# A minibinder for a helix-turn-helix DNA binding domain protein

Target sequence: MPTGAEVGRVSIDWFAVECAVNGTPMRLNTEERRMLVRRRPKLPEVELARRAHCTVRTIERDRAELPAAKLQSCPVCGEDAWVTTDGNMEAHPDRLFQECPLSETDWESRIAATVIWLSRRIRSGDSLPVWAYLTSLPETERTQLLMAALAGVPDVEDPFAWITELEFVA

Starting binder: NDDEKEELLKNLKKEYPESLEYYKKRNSSDDDDEYKLTDEELEKIEKLLRKNMMRYLEENGLTLDEQ

Folding the sequences together gives this model.
């Protein structure tokens, strides 16, 4: 269901999820439990079931139903978030356990924020993680970022004056 | 400002024990015996609540001493 905004959807209590992730049993609703399974994929199913007050069969079903995804840094809140192969950024909390505005957003809706985030990291001298991120992207997504970045180059006399202050590591 | 910071501190001090009780009770249900968290599990909840409170204060320009 494409709601776009996080207002009004069934809430995930991200503090409860974090407690369970850290080992404290917590009754979780279905979405919260799936986040526990997502964040602890290597834990035995018996332990996950114990933490979530559910059956092992429920955990088995959750694992089987989770879409393939990769962990990435969120360009708005800076916390880790899973992004599915079709580009949906899954629900995730910020540092205060409040749901990040980029929860349940597709790739295209995040492009501008991603370009800004990458630019800030490069300008702060943190270019190696940017290189790793860009090389991990599918070709289509990398091209979309490039086009957005090119469109964002300011029309001024020397838009790249800042480059001479960069230092590249390795 | 100072007035907003004072009200924030007051609200957090009230909210902390209420939040702790909420999460302790969240493990219970009407039909089950009350699930009892171990002392270690309770300590983990308290530490995480305190960490979250400190992060919230930090983002609002406040600090608290911790024990």

All structures and binding effects described here are computational predictions, and none has been checked by experiment.

## The first helix and its neighbors

The first candidate changed the binder's tyrosine 23 to methionine, tyrosine 35 to isoleucine, glutamate 41 to tryptophan and glutamate 59 to phenylalanine. It was predicted to bind much more weakly than the starting baseline, with no reliable placement on the target. Tyr23 had hydrogen-bonded to the target's Asp13 while resting against Phe15, Ala16 and Met26. Methionine could not supply that bond, although the other substitutions may have mattered too.

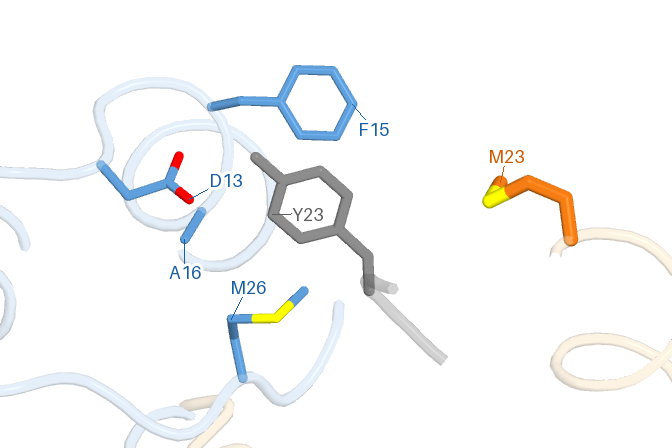
Tyrosine 23 to methionine, overlaid on the baseline pose near Asp13, Phe15, Ala16 and Met26, with the old side chain gray, the new one orange and target residues blue. Here and below, any dashes link polar atoms that lie close in one sampled model; a bond that most other predictions lack is treated as absent in the text.

Tyrosine 23 to tryptophan, arginine 26 to isoleucine, serine 28 to asparagine and leucine 37 to phenylalanine together gave far weaker predicted binding and no clear pose. Arg26 had formed salt bridges with the target's Asp13 and Glu32, which uncharged isoleucine could not replace.

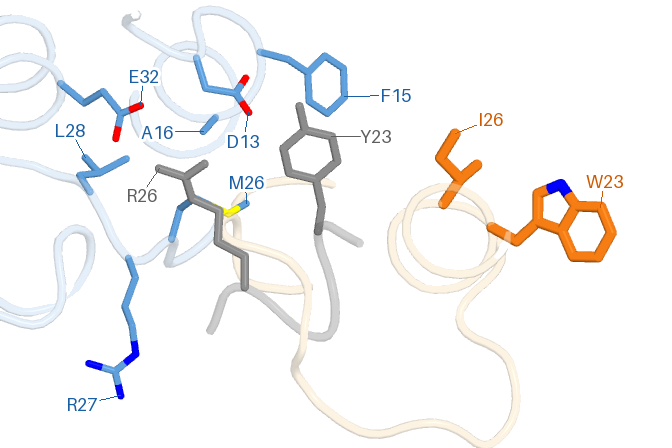
Tyrosine 23 to tryptophan and arginine 26 to isoleucine, overlaid on the baseline pose near target Asp13, Phe15 and Glu32.

With glutamate 18 to lysine, glutamate 41 to glutamine and leucine 42 to glutamate, the next candidate was predicted to bind more tightly and became the baseline. Gln41 still lay against the target's Pro25 but lacked glutamate's salt bridge to Arg50, and the binder's Tyr23 lost contact with target Met26. Positions 18 and 42 had no lasting target contacts before or after, so the contacts left the gain unexplained.

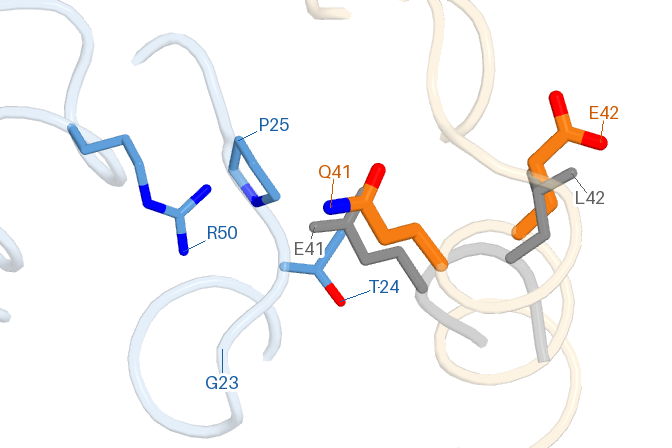
Glutamate 41 to glutamine and leucine 42 to glutamate, with target Thr24, Pro25 and Arg50.

## The second helix and the connecting loop

A candidate combining isoleucine 45 to leucine, leucine 48 to methionine, leucine 49 to valine and glutamate 59 to serine was predicted to bind far more weakly, and its position was uncertain. Ile45 had met the target's Thr24, while both leucines touched its Phe15. The replacements there stayed hydrophobic, so shape may have mattered, but serine also removed Glu59's salt bridge to target Arg95.

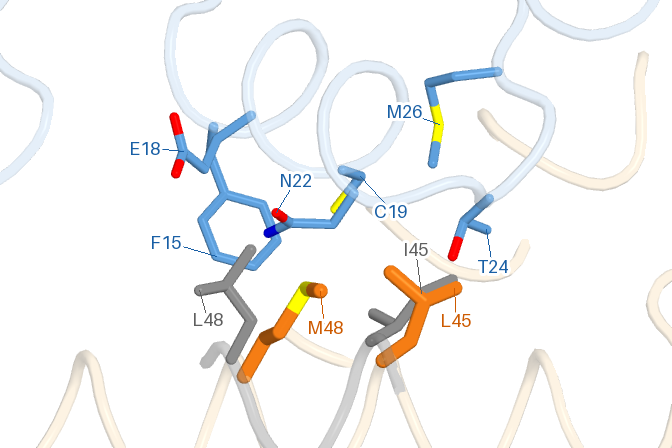
Leucine 48 to methionine and isoleucine 45 to leucine, overlaid on the baseline pose near target Phe15, Cys19 and Thr24.

Predicted binding also fell sharply for tyrosine 23 to phenylalanine, lysine 44 to glutamine, isoleucine 45 to glutamate and glutamate 58 to proline. No dependable complex emerged. Phenylalanine lacked the hydroxyl for bonding to target Asp13, Glu45 put charge at a packing position, and proline could have disrupted the second helix.

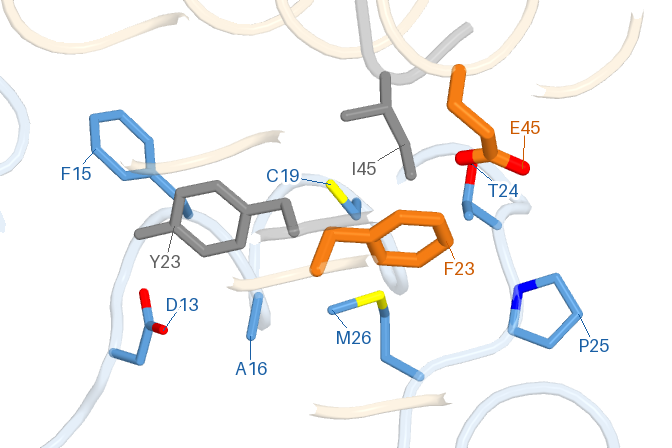
Tyrosine 23 to phenylalanine and isoleucine 45 to glutamate, with target Asp13, Phe15 and Thr24.

Next came arginine 26 to serine, asparagine 27 to glutamate, glutamine 41 to lysine and glutamate 59 to asparagine, predicted to bind much more weakly and without a settled pose. Asn27 had hydrogen-bonded to the target's His53 and its backbone from Pro25 to Arg27. Longer glutamate probably fitted this network poorly, while binder positions 26 and 59 could no longer form salt bridges.

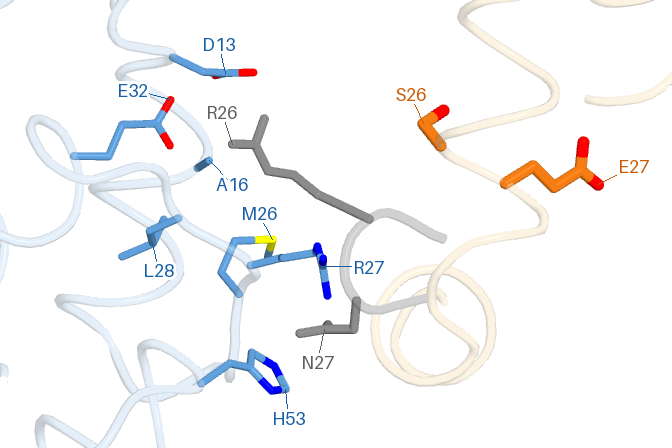
Arginine 26 to serine and asparagine 27 to glutamate, overlaid on the baseline pose near target Asp13, Glu32 and His53.

Changing asparagine 27 to aspartate and leucines 37, 48 and 49 to isoleucine greatly weakened predicted binding, leaving the pose unresolved. Aspartate matched asparagine's size but lacked its side-chain hydrogen-bond donor. Isoleucine, branching closer to the backbone, may have fitted less well where Leu48 had covered the target's Phe15, Glu18 and Cys19.

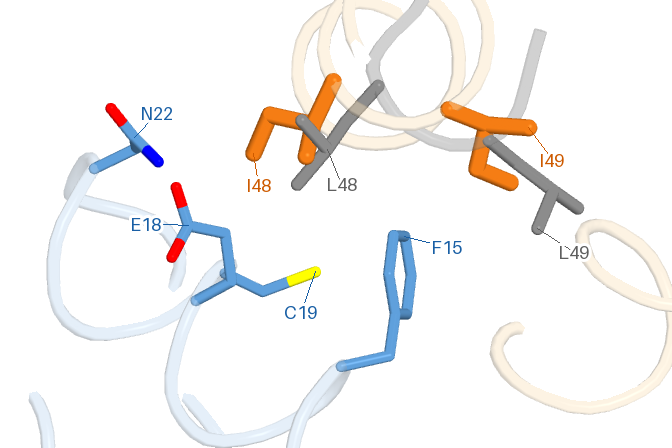
Leucines 48 and 49 to isoleucine, with target Phe15, Glu18 and Cys19.

The candidate carrying leucine 12 to tyrosine, lysine 44 to glutamine and tyrosine 56 to lysine was predicted to bind much more weakly. Tyr12 made no stable target contact, Gln44 only grazed the target's Thr24, and Lys56 met its Leu96 as tyrosine had. The binder's Asn27 traded a hydrogen bond to target Pro25 for packing. Lysine may have covered Leu96 less well than a ring, but these small shifts hardly explained so large a drop.

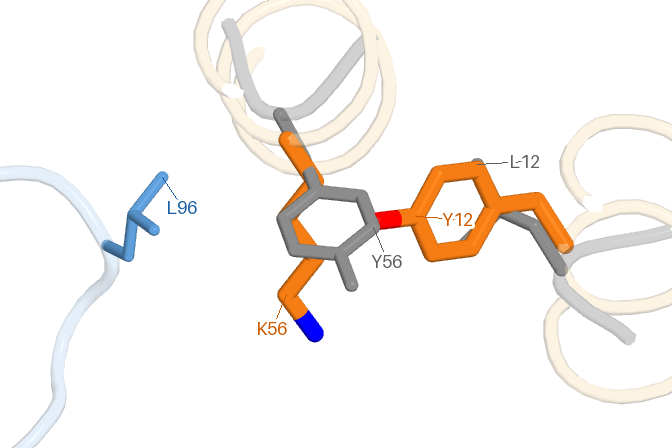
Tyrosine 56 to lysine and leucine 12 to tyrosine, with target Leu96.

Serine 28 to glutamate, isoleucine 45 to aspartate and leucine 49 to methionine produced much weaker predicted binding and no trustworthy pose. Ser28 had only brushed the target's Arg27. Likelier causes were the charge replacing Ile45 beside target Thr24 and the reshaped contact with Phe15.

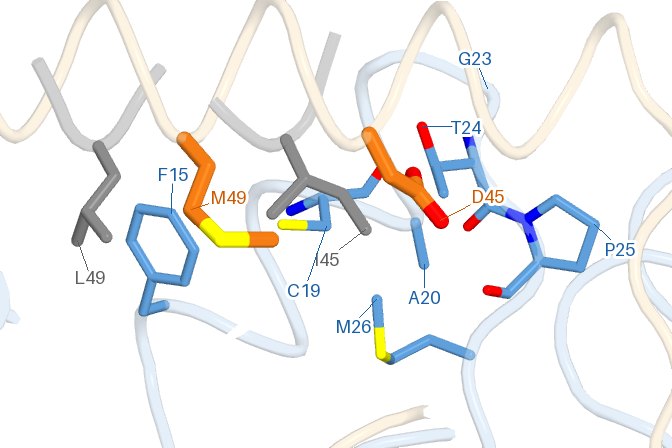
Isoleucine 45 to aspartate and leucine 49 to methionine, overlaid on the baseline pose near target Phe15 and Thr24.

A candidate with tyrosine 22 to phenylalanine, arginine 26 to lysine, asparagine 27 to serine and isoleucine 45 to valine was predicted to bind far more weakly and could not be placed reliably. Lysine kept the charge but not the broad guanidinium group, which may have been needed to span the target's Asp13 and Glu32. Serine and valine both shortened contacting side chains.

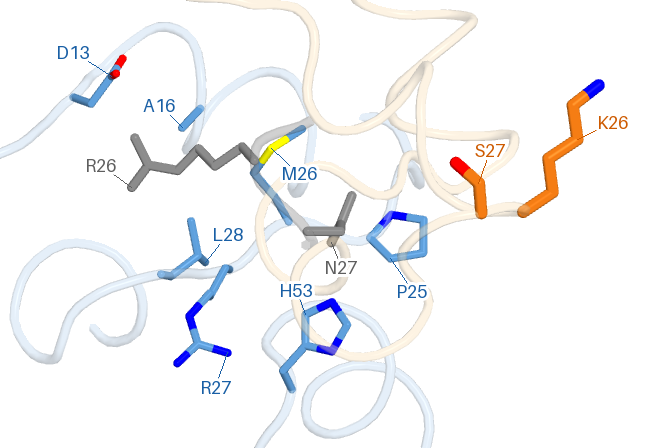
Arginine 26 to lysine and asparagine 27 to serine, overlaid on the baseline pose near target Asp13, Met26 and His53.

For lysine 44 to glutamate, isoleucine 45 to phenylalanine, leucine 49 to tyrosine and arginine 55 to leucine, the prediction was much weaker binding. Phe45 moved from the target's Thr24 to Phe15 and Cys19, and Tyr49 stayed on Phe15. Leu55 lacked arginine's hydrogen bond to the target's Arg95 backbone. The binder's Asn27 also lost bonds to target Met26 and His53, suggesting that the larger rings may have shifted the binder.

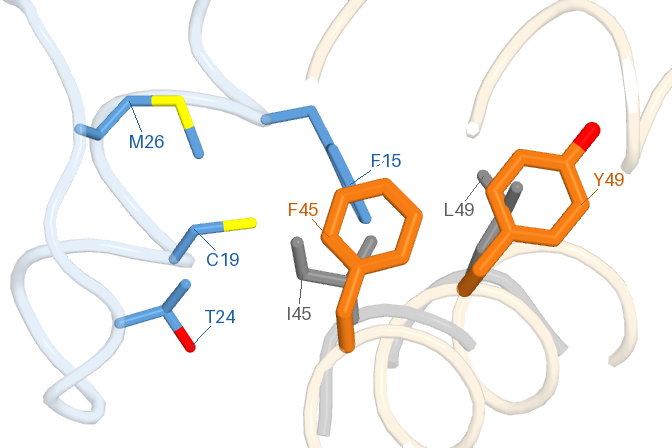
Isoleucine 45 to phenylalanine and leucine 49 to tyrosine, with target Phe15, Cys19 and Thr24.

## The target's loops and the interface rim

Proline 17 to lysine, serine 19 to alanine, serine 28 to alanine and asparagine 52 to tryptophan yielded a candidate predicted to bind much more tightly, which became the baseline. Asn52 had touched only the target's Phe97, whereas Trp52 also reached Met1 and Leu96. A broad ring plausibly suited these nonpolar residues, while the other substitutions made at most glancing contacts. Elsewhere, the binder's Lys44 gained a hydrogen bond to the target's Asn22 backbone, and its Glu58 a salt bridge to target Arg95. No single substitution could be credited.

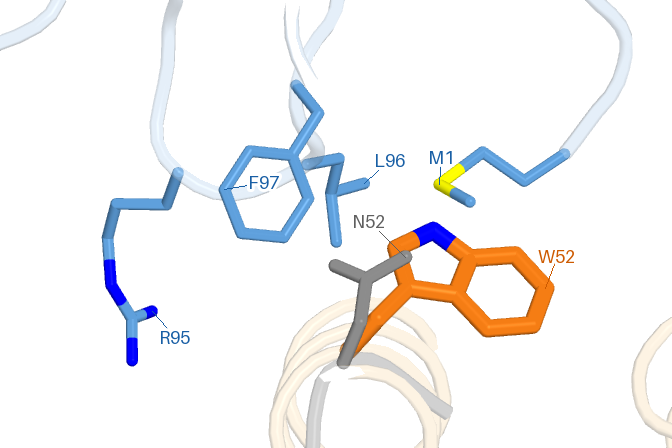
Asparagine 52 to tryptophan, with target Met1, Leu96 and Phe97.

The following candidate took glutamate 15 to proline, tyrosine 22 to asparagine, leucine 37 to lysine and glutamine 41 to glutamate. It was predicted to bind far more weakly, with no convincing pose. Proline may have distorted the first helix, and Lys37 put charge where leucine had rested on the target's Thr24. Glu41 had been tolerated in the starting binder, so it seemed unlikely to be the sole cause.

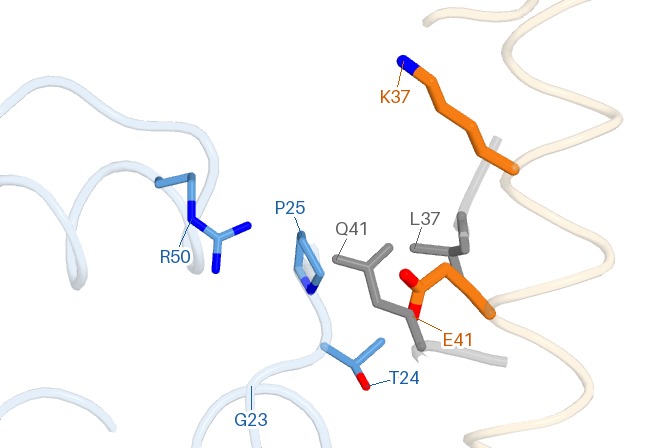
Glutamine 41 to glutamate and leucine 37 to lysine, with target Thr24, Pro25 and Arg50.

Much weaker predicted binding followed tyrosine 23 to phenylalanine, asparagine 27 to lysine, leucine 49 to lysine and glutamate 59 to leucine. The complex was poorly defined. These substitutions removed groups that had bonded to the target's Asp13, His53 and Arg95, and introduced charge at a position facing its hydrophobic Phe15.

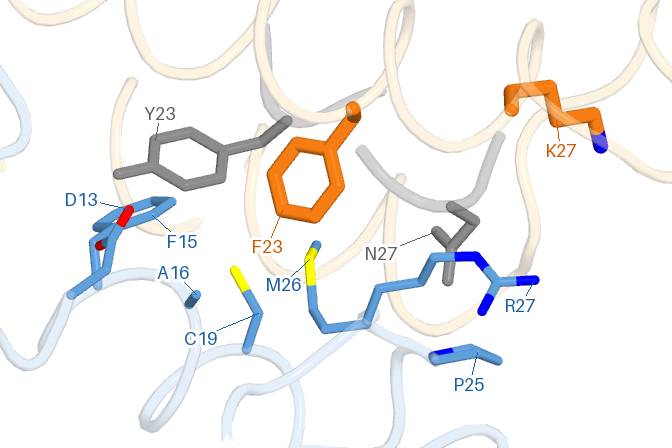
Tyrosine 23 to phenylalanine and asparagine 27 to lysine, overlaid on the baseline pose near target Asp13, Pro25 and Met26.

Combining tyrosine 22 to tryptophan, asparagine 27 to aspartate, arginine 55 to tyrosine and tyrosine 56 to tryptophan was predicted to weaken binding greatly, and left the placement in doubt. Aspartate again lacked the amide donor, and bulky rings may have crowded the target's Arg95 and Leu96.

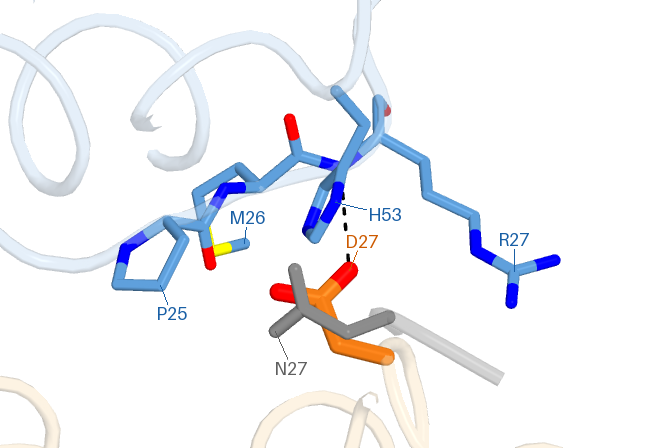
Asparagine 27 to aspartate, with target Pro25, Met26, Arg27 and His53.

With tyrosine 22 to lysine, aspartate 33 to glutamate and tryptophan 52 to leucine, the binder was predicted to bind much more weakly. Lys22 gained a salt bridge to the target's Asp13, and Glu33 made no lasting contact. Leu52 kept target Leu96 and Phe97 but exchanged Met1 for Phe15. The binder's Asn27 and Leu37 also lost contacts, and the new charge pair apparently could not compensate.

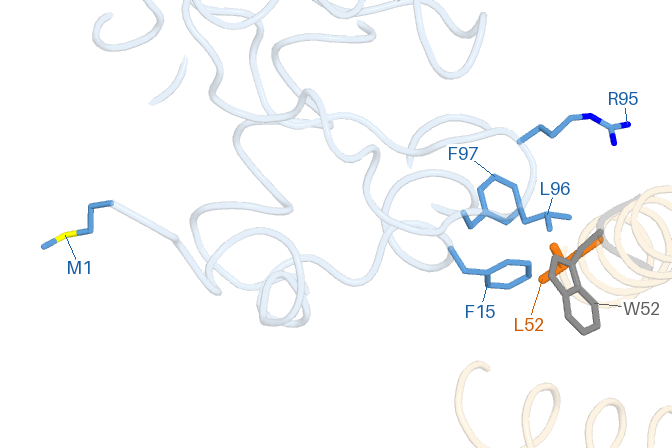
Tryptophan 52 to leucine, with target Met1, Phe15, Leu96 and Phe97.

A candidate with asparagine 1 to serine, tryptophan 52 to leucine and glutamine 67 to leucine was predicted to bind more weakly. Neither binder terminus engaged the target before or after, so the likeliest cause was Leu52, which touched the target's Leu96 and Phe97 but missed Met1.

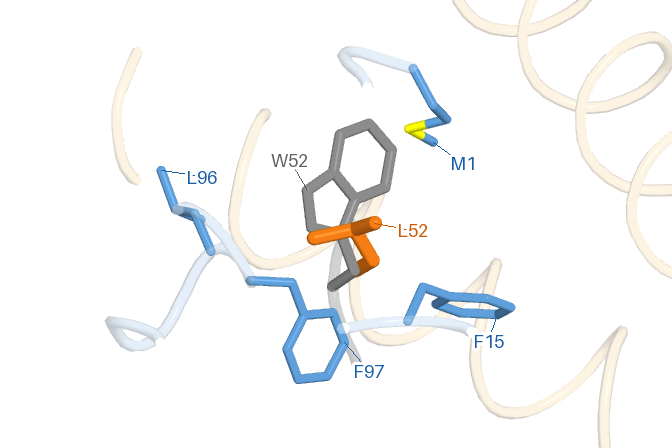
Tryptophan 52 to leucine, with target Met1, Leu96 and Phe97.

## The interface as a whole

The best design, predicted to bind much more tightly than the start, carried Lys17, Lys18, Ala19, Ala28, Gln41, Glu42 and Trp52.

Its sequence: NDDEKEELLKNLKKEYKKALEYYKKRNASDDDDEYKLTDEQEEKIEKLLRKWMMRYLEENGLTLDEQ

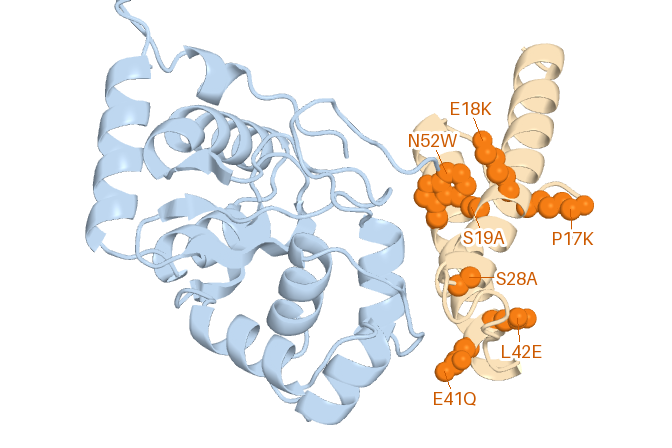
The final complex, with the target pale blue, the binder pale orange and side chains that differ from the start as orange spheres.

The predictions favored a large aromatic side chain at binder position 52, spanning the target's Met1, Leu96 and Phe97. They also favored keeping the binder's aliphatic Ile45, Leu48 and Leu49 around target Phe15, and its Tyr56 against target Leu96.

The favored polar contacts came from the binder's Tyr23 hydroxyl to target Asp13, its Arg26 to target Asp13 and Glu32, and its Asn27 amide to the target's backbone and His53. The binder's Arg55 bonded to the backbone of target Arg95, whose charge was met by binder Glu58 and Glu59, while a salt bridge to target Arg50 appeared dispensable.

Because substitutions always came in groups, individual preferences remained inferences. The predictions argued against charge or added bulk at binder positions 45 and 49, new prolines in the helices, a smaller side chain at 52, and even close substitutes at 23, 26 and 27.